Substitutions in an antibody Fv against an Aspergillus NAD(P)-binding protein

The target is an NAD(P)-binding domain-containing protein from Aspergillus, possibly a single domain of it.

Target sequence: MLIAVVPASPKTGQAAIRALLNSTQTTKPISVKGVYRDLARVSEEFLSNPHFQAVKGDVSDATSLDLTGVDAVLAITPPRYDGSDILACARTASENTRLAIQKSGSVKRLVLLSSMGAEHESGTVGFFSVHL

Starting Fv: VH: EVKLHQSGAELVNPGASVKISCKAPGYTLTDGYFEWVKQRPGHGLEWIGEINSGKGTTNYNEKFKDKATFTADTSSNTAYMQLSSLTSDDSAVYYCAKGSIRYWGQGTTVTVSS VL: DIELTQSPSSMYASLGERVTITCKASQDIPMNINWFQQKPGKSPKTLIYHTSFLMDGVPSRFSGSGSGQDYSLIISSLEFEDMGIYYCLQRLFFPATFGGGTKLELK

Co-folded model of the target and the binder:
């Protein structure tokens, strides 16, 4: 199973990657694709894990998001909203991620994860599951 | 530079077994993967599989599932690969690797006598 | 299994020359190629990981690029110490697989 974390660099994204790579729910490791705007941001913790891969991609450009072979997407929203420009960017990022999911043909689940206001989120919150 | 230290060269009879060690000073085995690679002249390099010493989980290349067995000793930061039922095709240099195959051991030459 | 095809299998180059070694995958690999060098009788030394990241201590004359199925290792100005065999490696898909190698010799 290959799970994409989009984007990967926020604290919430990094926590999700760590939880997935350390999961004991299955007998085989979960493979994780982290999508980064800047690959210099990839931590050594993740680079040393053979079931982790980092790819360059930008949520502001749907064509840059390669989700080929991905089974599920964990989409991370910005931690805070103040003003319409930030909210508009969050909507654009979500829409671009959805378009990349449609183009992939392989993604069966989308989980939206908010970094706003949640005291003890462990990687899954109320979400909209789309049959694809 | 990360230095992985492997056990010395082995000369063994056909049908025997051999156990190769790989020590990773400066790492804990509880949190990391060790990977194993076979190199033969004319056959290139082949990934044998991996062990996560902390979780105790193993994943083998199908080609090697009946040949190689991985174990680890967390107290010594050491991973082991046992090769069984040796034939001349098992004569090779065997490497351990870490960091998603970025750091390599010095290699262990196994020679199966004829 | 993902097949990695390296080109050329061997080459001669002069000191100071720009050298390009290619690695073609049998299917798309989203920027997950390692490159390593091996000298005779020595263990492999990783130069580049994740297509374009240099390992610590690797000279800046080495660079990597590529996407999809096509990847390259570039030595901008060849030095004597760069002689050896160069391999590409993909670790993204099970099992990990290696290119056949490119032997680089001084002209």
């Amino acid at each position: 199973m290959l799970i994409a974390v989009v984007p990967a660099s926020p604290k919430t994204g990094q926590a999700a990657i760590r939880a997935l790579l350390n999961s004991t729910q299955t007998t085989k490791p979960i493979s994780v694709k982290g999508v980064y705007r800047d690959l210099a941001r990839v931590s050594e913790e993740f680079l040393s894990n053979p079931h982790f891969q980092a790819v360059k991609g930008d949520v502001s450009d749907a064509t840059s998001l390669d989700l080929t072979g991905v089974d599920a997407v964990l989409a991370i929203t910005p931690p805070r909203y103040d003003g319409s420009d930030i909210l508009a960017c969050a909507r654009t990022a979500s829409e671009n991620t959805r378009l990349a999911i449609q183009k992939s043909g392989s993604v069966k689940r989308l989980v939206l994860l908010s970094s706003m206001g949640a005291e003890h989120e462990s990687g899954t919150v109320g979400f909209f599951s789309v049959h694809l | 530079e990360v230095k992985l230290h492997q056990s010395g060269a082995e000369l063994v009879n056909p049908g025997a077994s051999v156990k190769i060690s790989c020590k990773a000073p400066g790492y804990t085995l509880t949190d990391g993967y060790f990977e194993w690679v076979k190199q033969r002249p004319g056959h290139g390099l082949e990934w044998i599989g991996e062990i996560n010493s902390g979780k105790g989980t193993t994943n083998y290349n199908e080609k090697f599932k009946d040949k190689a067995t991985f174990t680890a000793d967390t107290s010594s930061n050491t991973a082991y690969m046992q090769l069984s039922s040796l034939t001349s095709d098992d004569s090779a240099v065997y490497y351990c690797a870490k960091g998603s195959i970025r750091y390599w051991g010095q290699g262990t030459t196994v020679t199966v006598s004829s | 299994d993902i097949e990695l095809t390296q080109s050329p299998s061997s080459m001669y180059a002069s000191l100071g020359e720009r050298v390009t070694i290619t690695c073609k995958a049998s299917q798309d690999i989203p920027m997950n190629i390692n490159w390593f060098q091996q000298k005779p009788g020595k263990s492999p030394k990783t130069l580049i990981y994740h297509t374009s990241f240099l390992m610590d201590g690797v000279p800046s004359r080495f660079s990597g690029s590529g996407s999809g199925q096509d990847y390259s290792l570039i030595i901008s100005s060849l030095e004597f110490e760069d002689m050896g065999i160069y391999y590409c490696l993909q670790r993204l898909f099970f099992p990990a697989t290696f290119g056949g190698g490119t032997k680089l010799e001084l002209k």

The site spans a helical stretch around Glu44 and Ser48, the Asn49–Pro50–His51 loop and the strand that follows, with Leu39 and Asn22 on its flanks. Binder residues carry VH or VL, unprefixed residues are the target's, and numbering is sequential along each chain. All structures and binding outcomes here are computed, not measured.

With VL P30R, predicted binding weakens sharply against the starting design, the first baseline. VL Pro30 in CDR-L1 rests against Val55, and the variant yields no reliable pose. A long, charged side chain may be a poor replacement for a compact, rigid ring at this nonpolar contact.

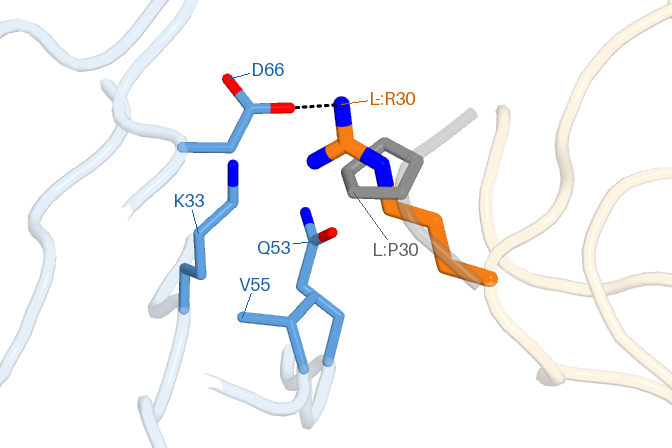
VL P30R, with the old side chain gray, the new one orange, and target Lys33, Gln53, Val55 and Asp66 blue. Here and below, any dashes link polar atoms that lie close in one sampled model; a bond that most other predictions lack is treated as absent in the text.

The next change is VH D31S + VL F53R + VL M55A, and the modelled hold on the target is tighter. In CDR-L2, VL Phe53 lies against Leu39, whereas arginine hydrogen-bonds to the Leu39 and Val42 backbone, forms a salt bridge with Glu44 and leans on Leu47. Its positive, donor-rich tip plausibly suits this cluster of oxygens. In CDR-H1, VH Ser31 bonds to the Ser48 backbone and meets Asn49, where aspartate has no stable contact. Neither residue at VL 55 engages the target. Credit cannot be divided, and all three enter the baseline.

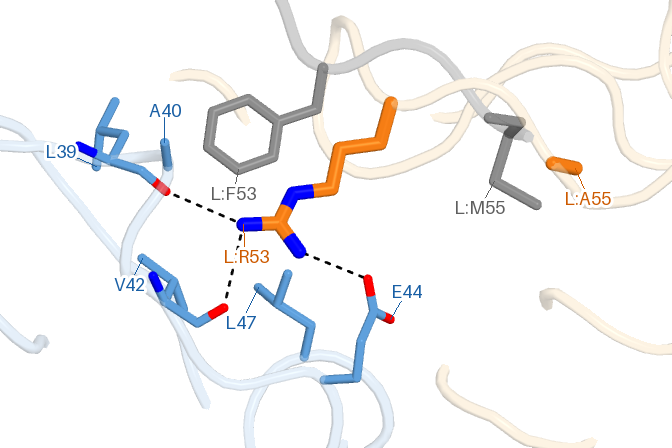
VL F53R + VL M55A, shown with target Leu39, Val42, Glu44 and Leu47.

In terms of predicted binding, VH Y33S + VH G99T + VL Y49V makes the binder far inferior to the baseline. VH Tyr33 covers Asn49, Pro50 and His51, VH Gly99 grazes Leu47 and Ser48, and framework VL Tyr49 hydrogen-bonds to Glu44. The variant cannot be placed with confidence, so lost aromatic surface and crowding at the former glycine are only possible causes.

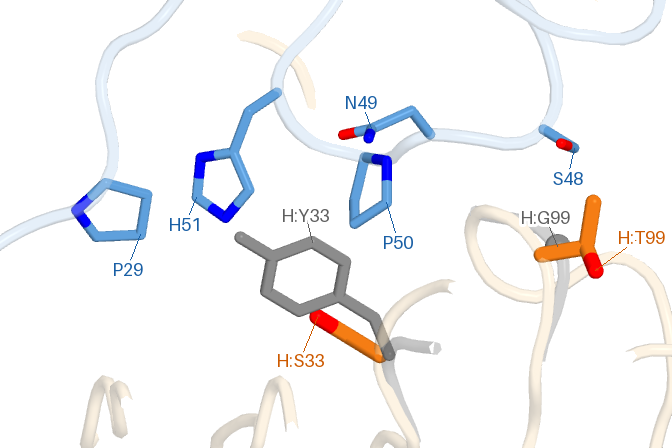
VH Y33S + VH G99T, laid onto the baseline pose beside target Ser48, Asn49, Pro50 and His51.

Consider VL M31H + VL R53F + VL L92D, which is predicted to leave binding about the same. VL His31 keeps methionine's contact with Leu39. VL Phe53 gives up arginine's polar bonds and sits against Ala40 and Leu47, while VL Asp92 trades packing on Gln53 for a hydrogen bond from its own backbone. That bond and new packing elsewhere on Ser48, Pro50 and Gln53 may offset the loss. The baseline stays.

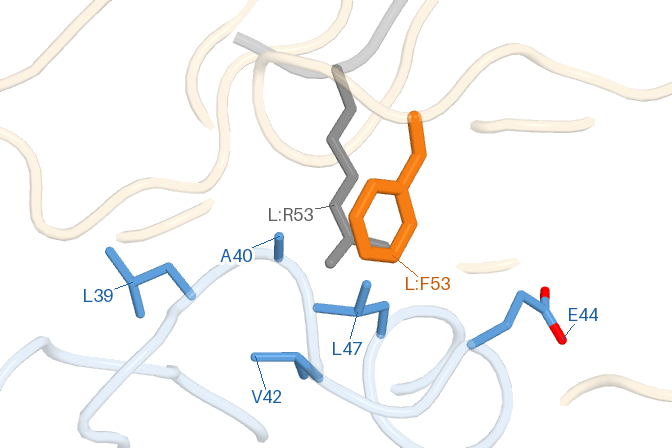
VL R53F beside target Leu39, Ala40, Glu44 and Leu47.

With VL L92V in place, computed binding is stronger than for the baseline. Leucine at this CDR-L3 position presses against Gln53, while the shorter valine only brushes it. The gain belongs to this substitution, though the contacts do not explain it. It is carried forward.

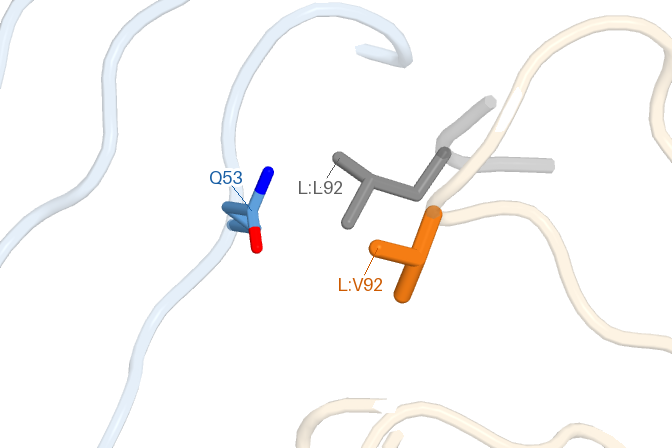
VL L92V beside target Gln53.

With VL R53L + VL V92T + VL F94G, predicted binding weakens. VL Leu53 touches Leu39 but cannot supply arginine's hydrogen bonds or salt bridge. VL Thr92 still skims Gln53, and VL 94 has no stable contact before or after. Elsewhere, contacts with Ser48 and Gln53 are gained, while others with His51, Ser23 and Val55 are lost, so the cost may be spread across the interface. The variant is set aside.

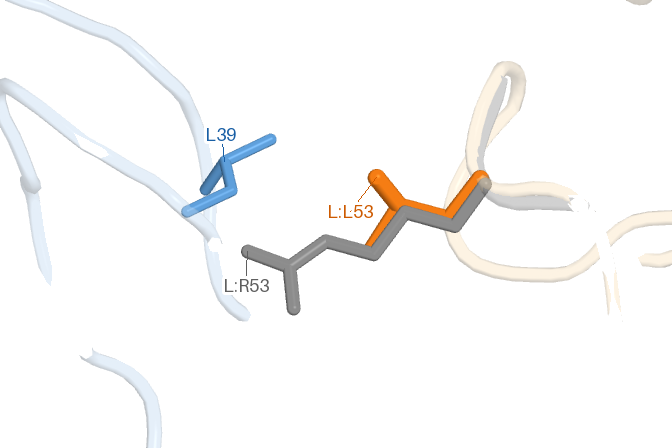
VL R53L beside target Leu39, with the baseline laid onto the variant's pose.

When the change is VH Y33S + VL R53F + VL F94E, the expected hold is much looser, and no dependable pose emerges. The variant removes both the ring covering the Pro50 loop and an arginine paired with Glu44, and adds a charge at a position without steady contact. Shrinking VH Tyr33 is again a suspect, but is not isolated.

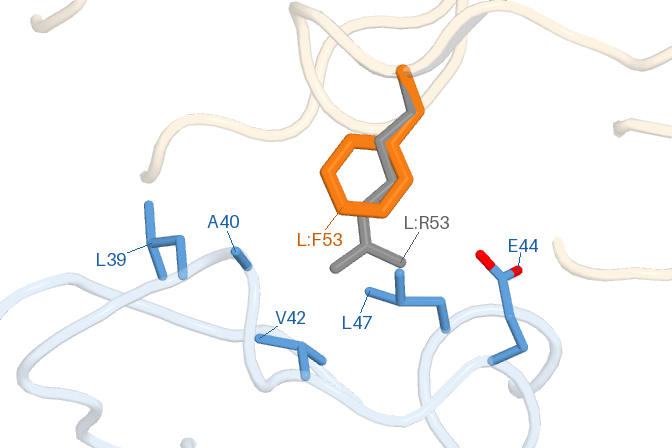
VL R53F, laid onto the baseline pose near target Leu39, Val42, Glu44 and Leu47.

For binding the target, VH T57N + VL F94G + VL P95S is predicted to make the binder superior to the baseline. None of the three old residues has a lasting contact. Now VL Gly94 forms a main-chain hydrogen bond with the Pro50 backbone, VH Asn57 lightly meets Thr27 and Pro29, and VL Ser95 stays out of contact. VL Arg53 also gains a bond to the Ala40 backbone. Glycine made no Pro50 bond in the earlier variant that retained VL Pro95, so replacing the proline may let CDR-L3 settle differently. All three are kept.

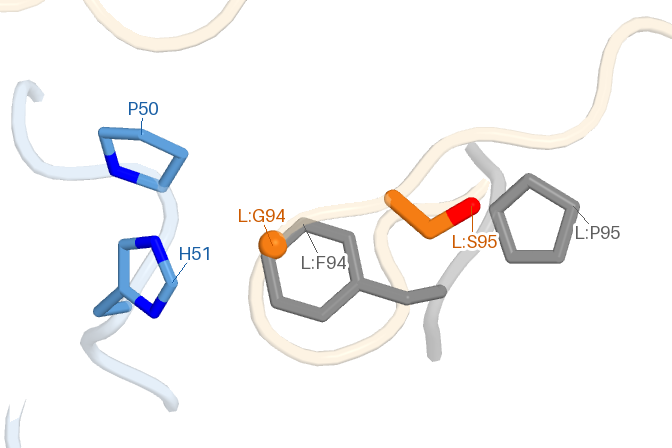
VL F94G + VL P95S near target Pro50 and His51, with the earlier binder laid onto the variant's pose.

Consider VH R102K + VL R53M + VL G94T, which leaves modelled binding roughly unchanged. VH Lys102 in CDR-H3 preserves the salt bridge to Glu44. VL Met53 loses all of arginine's contacts, and VL Thr94 exchanges the Pro50 bond for a glancing touch on His51. VH Ser100 gains packing on Pro50, but the contacts do not readily explain why so much loss is tolerated. The baseline is retained.

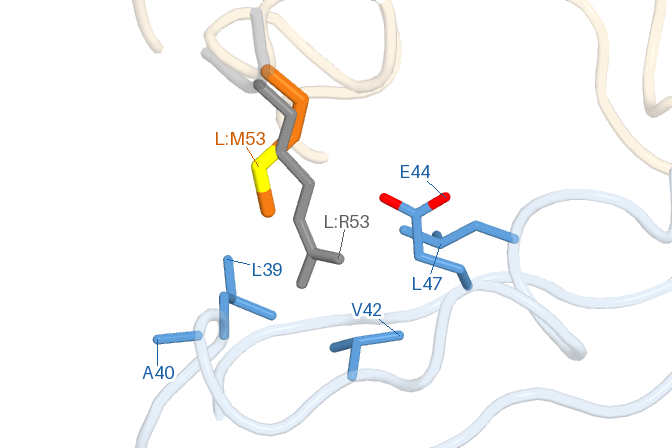
VL R53M with target Leu39, Ala40, Val42 and Glu44.

With VH Y33K + VH E50F + VH K55N in place, predicted binding is far weaker than for the baseline. VH Lys33 still reaches Pro50 and His51 but loses Asn49. In CDR-H2, VH Phe50 lies against Pro50 and His51 without glutamate's hydrogen bond to the histidine. The shorter VH Asn55 loses lysine's bonds to the Leu21 and Ser23 backbone and its contact with Asn22. Packing alone seems not to replace these interactions, though each substitution's share is unknown.

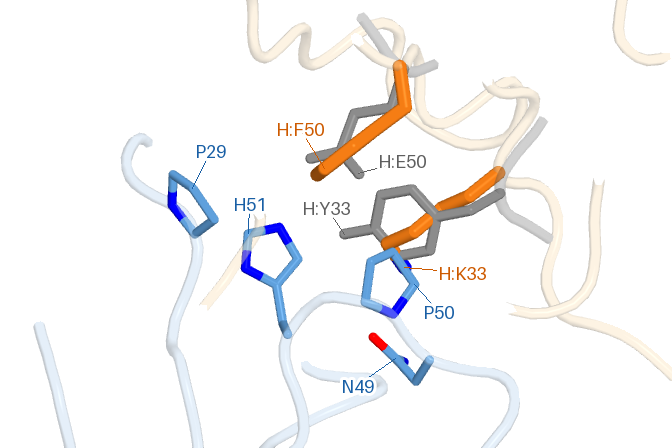
VH Y33K + VH E50F around target Asn49, Pro50 and His51.

With VH N57S + VL R53Y + VL F93L, computed binding weakens. VL Phe93 nestles among target Leu2, Ser31, Val32, His51, Phe52 and Gln53, whereas leucine reaches only Leu2, suggesting that this surface suits a broad ring. VL Tyr53 keeps the Leu39 bond and Leu47 contact but loses the salt bridge and other backbone bonds. VH Ser57 remains marginal, near Thr27. Either VL substitution could account for the decline, and nothing is kept.

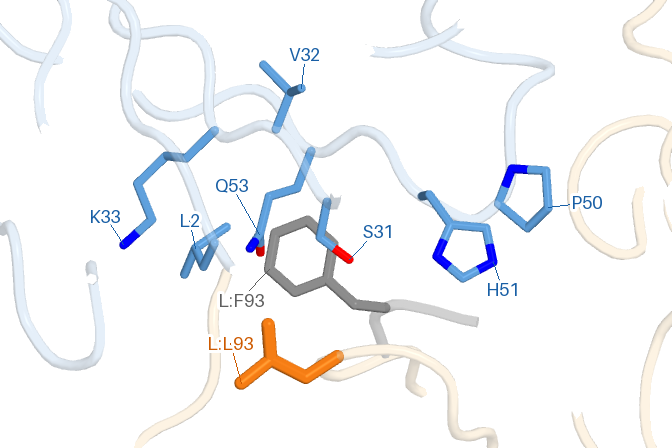
VL F93L among target Leu2, Ser31, Val32, His51 and Gln53.

The change VL M31Y leaves the predicted hold neither tighter nor looser. Tyrosine rests on Leu39 as methionine and histidine do, so this contact appears to accept varied side chains. Methionine stays.

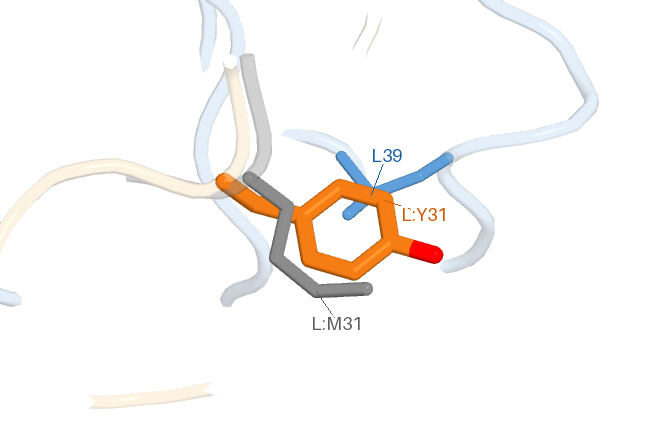
VL M31Y beside target Leu39.

In terms of expected binding, VL V92L puts the binder on par with the baseline. Valine now grazes Pro50, and leucine grazes both Pro50 and Gln53. Valine's earlier advantage may depend on the surrounding loop, which has since changed. It remains in the baseline.

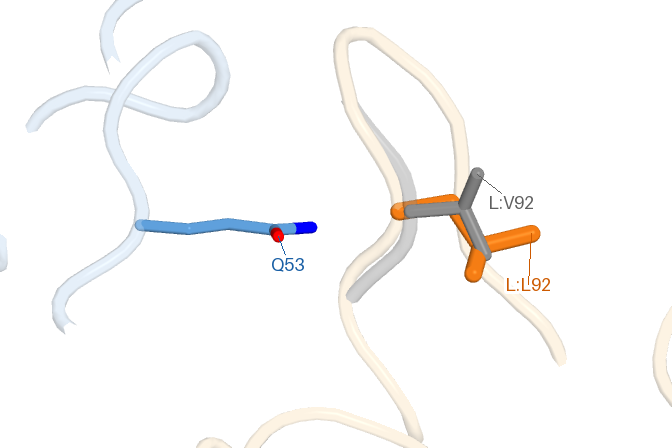
VL V92L beside target Gln53.

Consider VH Y33K + VH S100D + VL R91K, which is predicted to worsen binding greatly. In the baseline, VH Tyr33 and VL Arg91 both lie against Pro50, while VH Ser100 pairs backbone to backbone with Ser48. No trustworthy pose shows what replaces these contacts. Losing the ring or placing a carboxylate so close to the target could each disturb the fit.

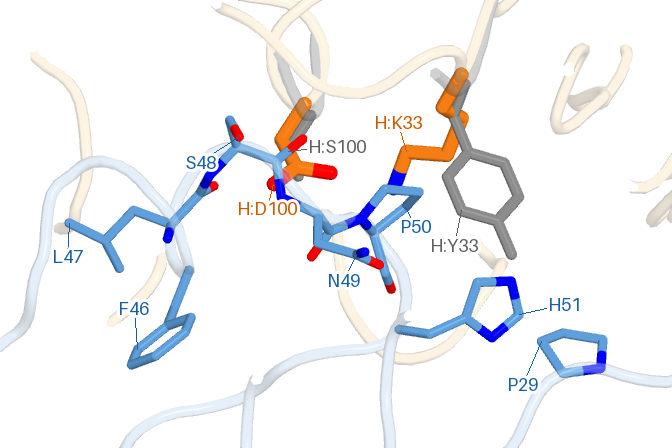
VH Y33K + VH S100D, laid onto the baseline pose by target Ser48, Asn49, Pro50 and His51.

With VH K55R in place, modelled binding is about the same as for the baseline. Lysine bonds to the Leu21 and Ser23 backbone. Arginine keeps Ser23, bonds to Thr26 and the Lys28 backbone, and lies against Pro29 instead of Asn22. One long hydrogen-bond donor apparently serves as well as the other, and lysine stays.

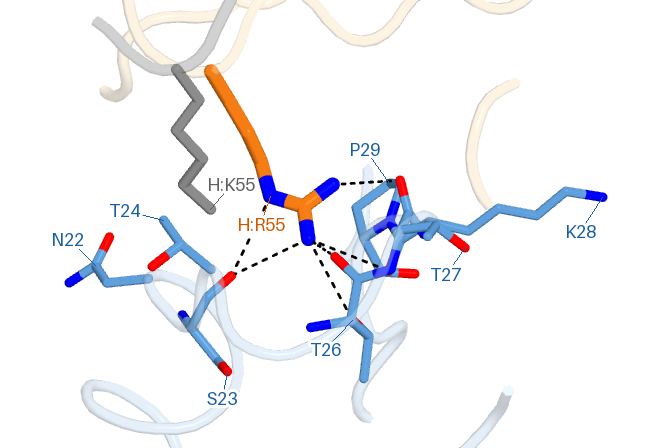
VH K55R near target Asn22, Ser23, Thr26, Lys28 and Pro29.

The best design overall carries VH D31S + VH T57N + VL F53R + VL M55A + VL L92V + VL F94G + VL P95S. Its interface is modelled with confidence, and its predicted binding is far better than the starting design's.

Final Fv: VH: EVKLHQSGAELVNPGASVKISCKAPGYTLTSGYFEWVKQRPGHGLEWIGEINSGKGNTNYNEKFKDKATFTADTSSNTAYMQLSSLTSDDSAVYYCAKGSIRYWGQGTTVTVSS VL: DIELTQSPSSMYASLGERVTITCKASQDIPMNINWFQQKPGKSPKTLIYHTSRLADGVPSRFSGSGSGQDYSLIISSLEFEDMGIYYCLQRVFGSATFGGGTKLELK

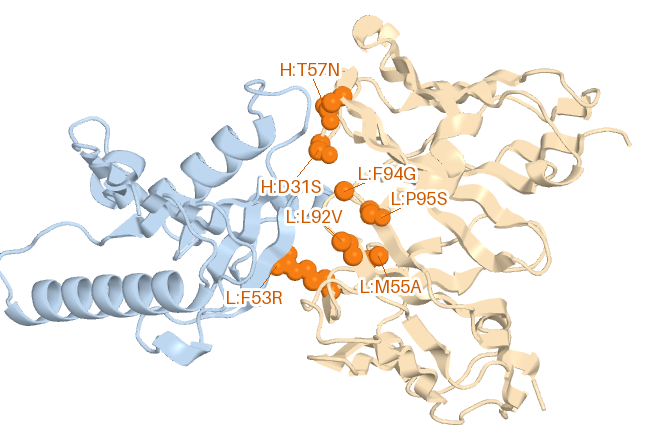
The final complex, with the target pale blue, the binder pale orange and side chains that differ from the start as orange spheres.

The predictions favor a binder that encloses the Pro50 loop, with aromatic rings at VH 33 and VL 93 and a hydrogen-bonding glutamate at VH 50 for His51. They also favor small residues that meet the target's backbone: VH Ser31 and VH Ser100 at Ser48, and VL Gly94, alongside VL Ser95, at Pro50. Around Glu44, the preferred arrangement is a positive side chain at VH 102, tyrosine at VL 49 and arginine at VL 53, although some combinations lose that arginine without predicted cost. Lysine or arginine suits VH 55, VL 31 is permissive, and valine at VL 92 matches or beats leucine.

The predictions argue against arginine in place of VL Pro30 and against replacing VH Tyr33. Every variant lacking that tyrosine fares far worse, although it is never changed alone, and the case for keeping VH Glu50 and VL Phe93 likewise rests on combined substitutions.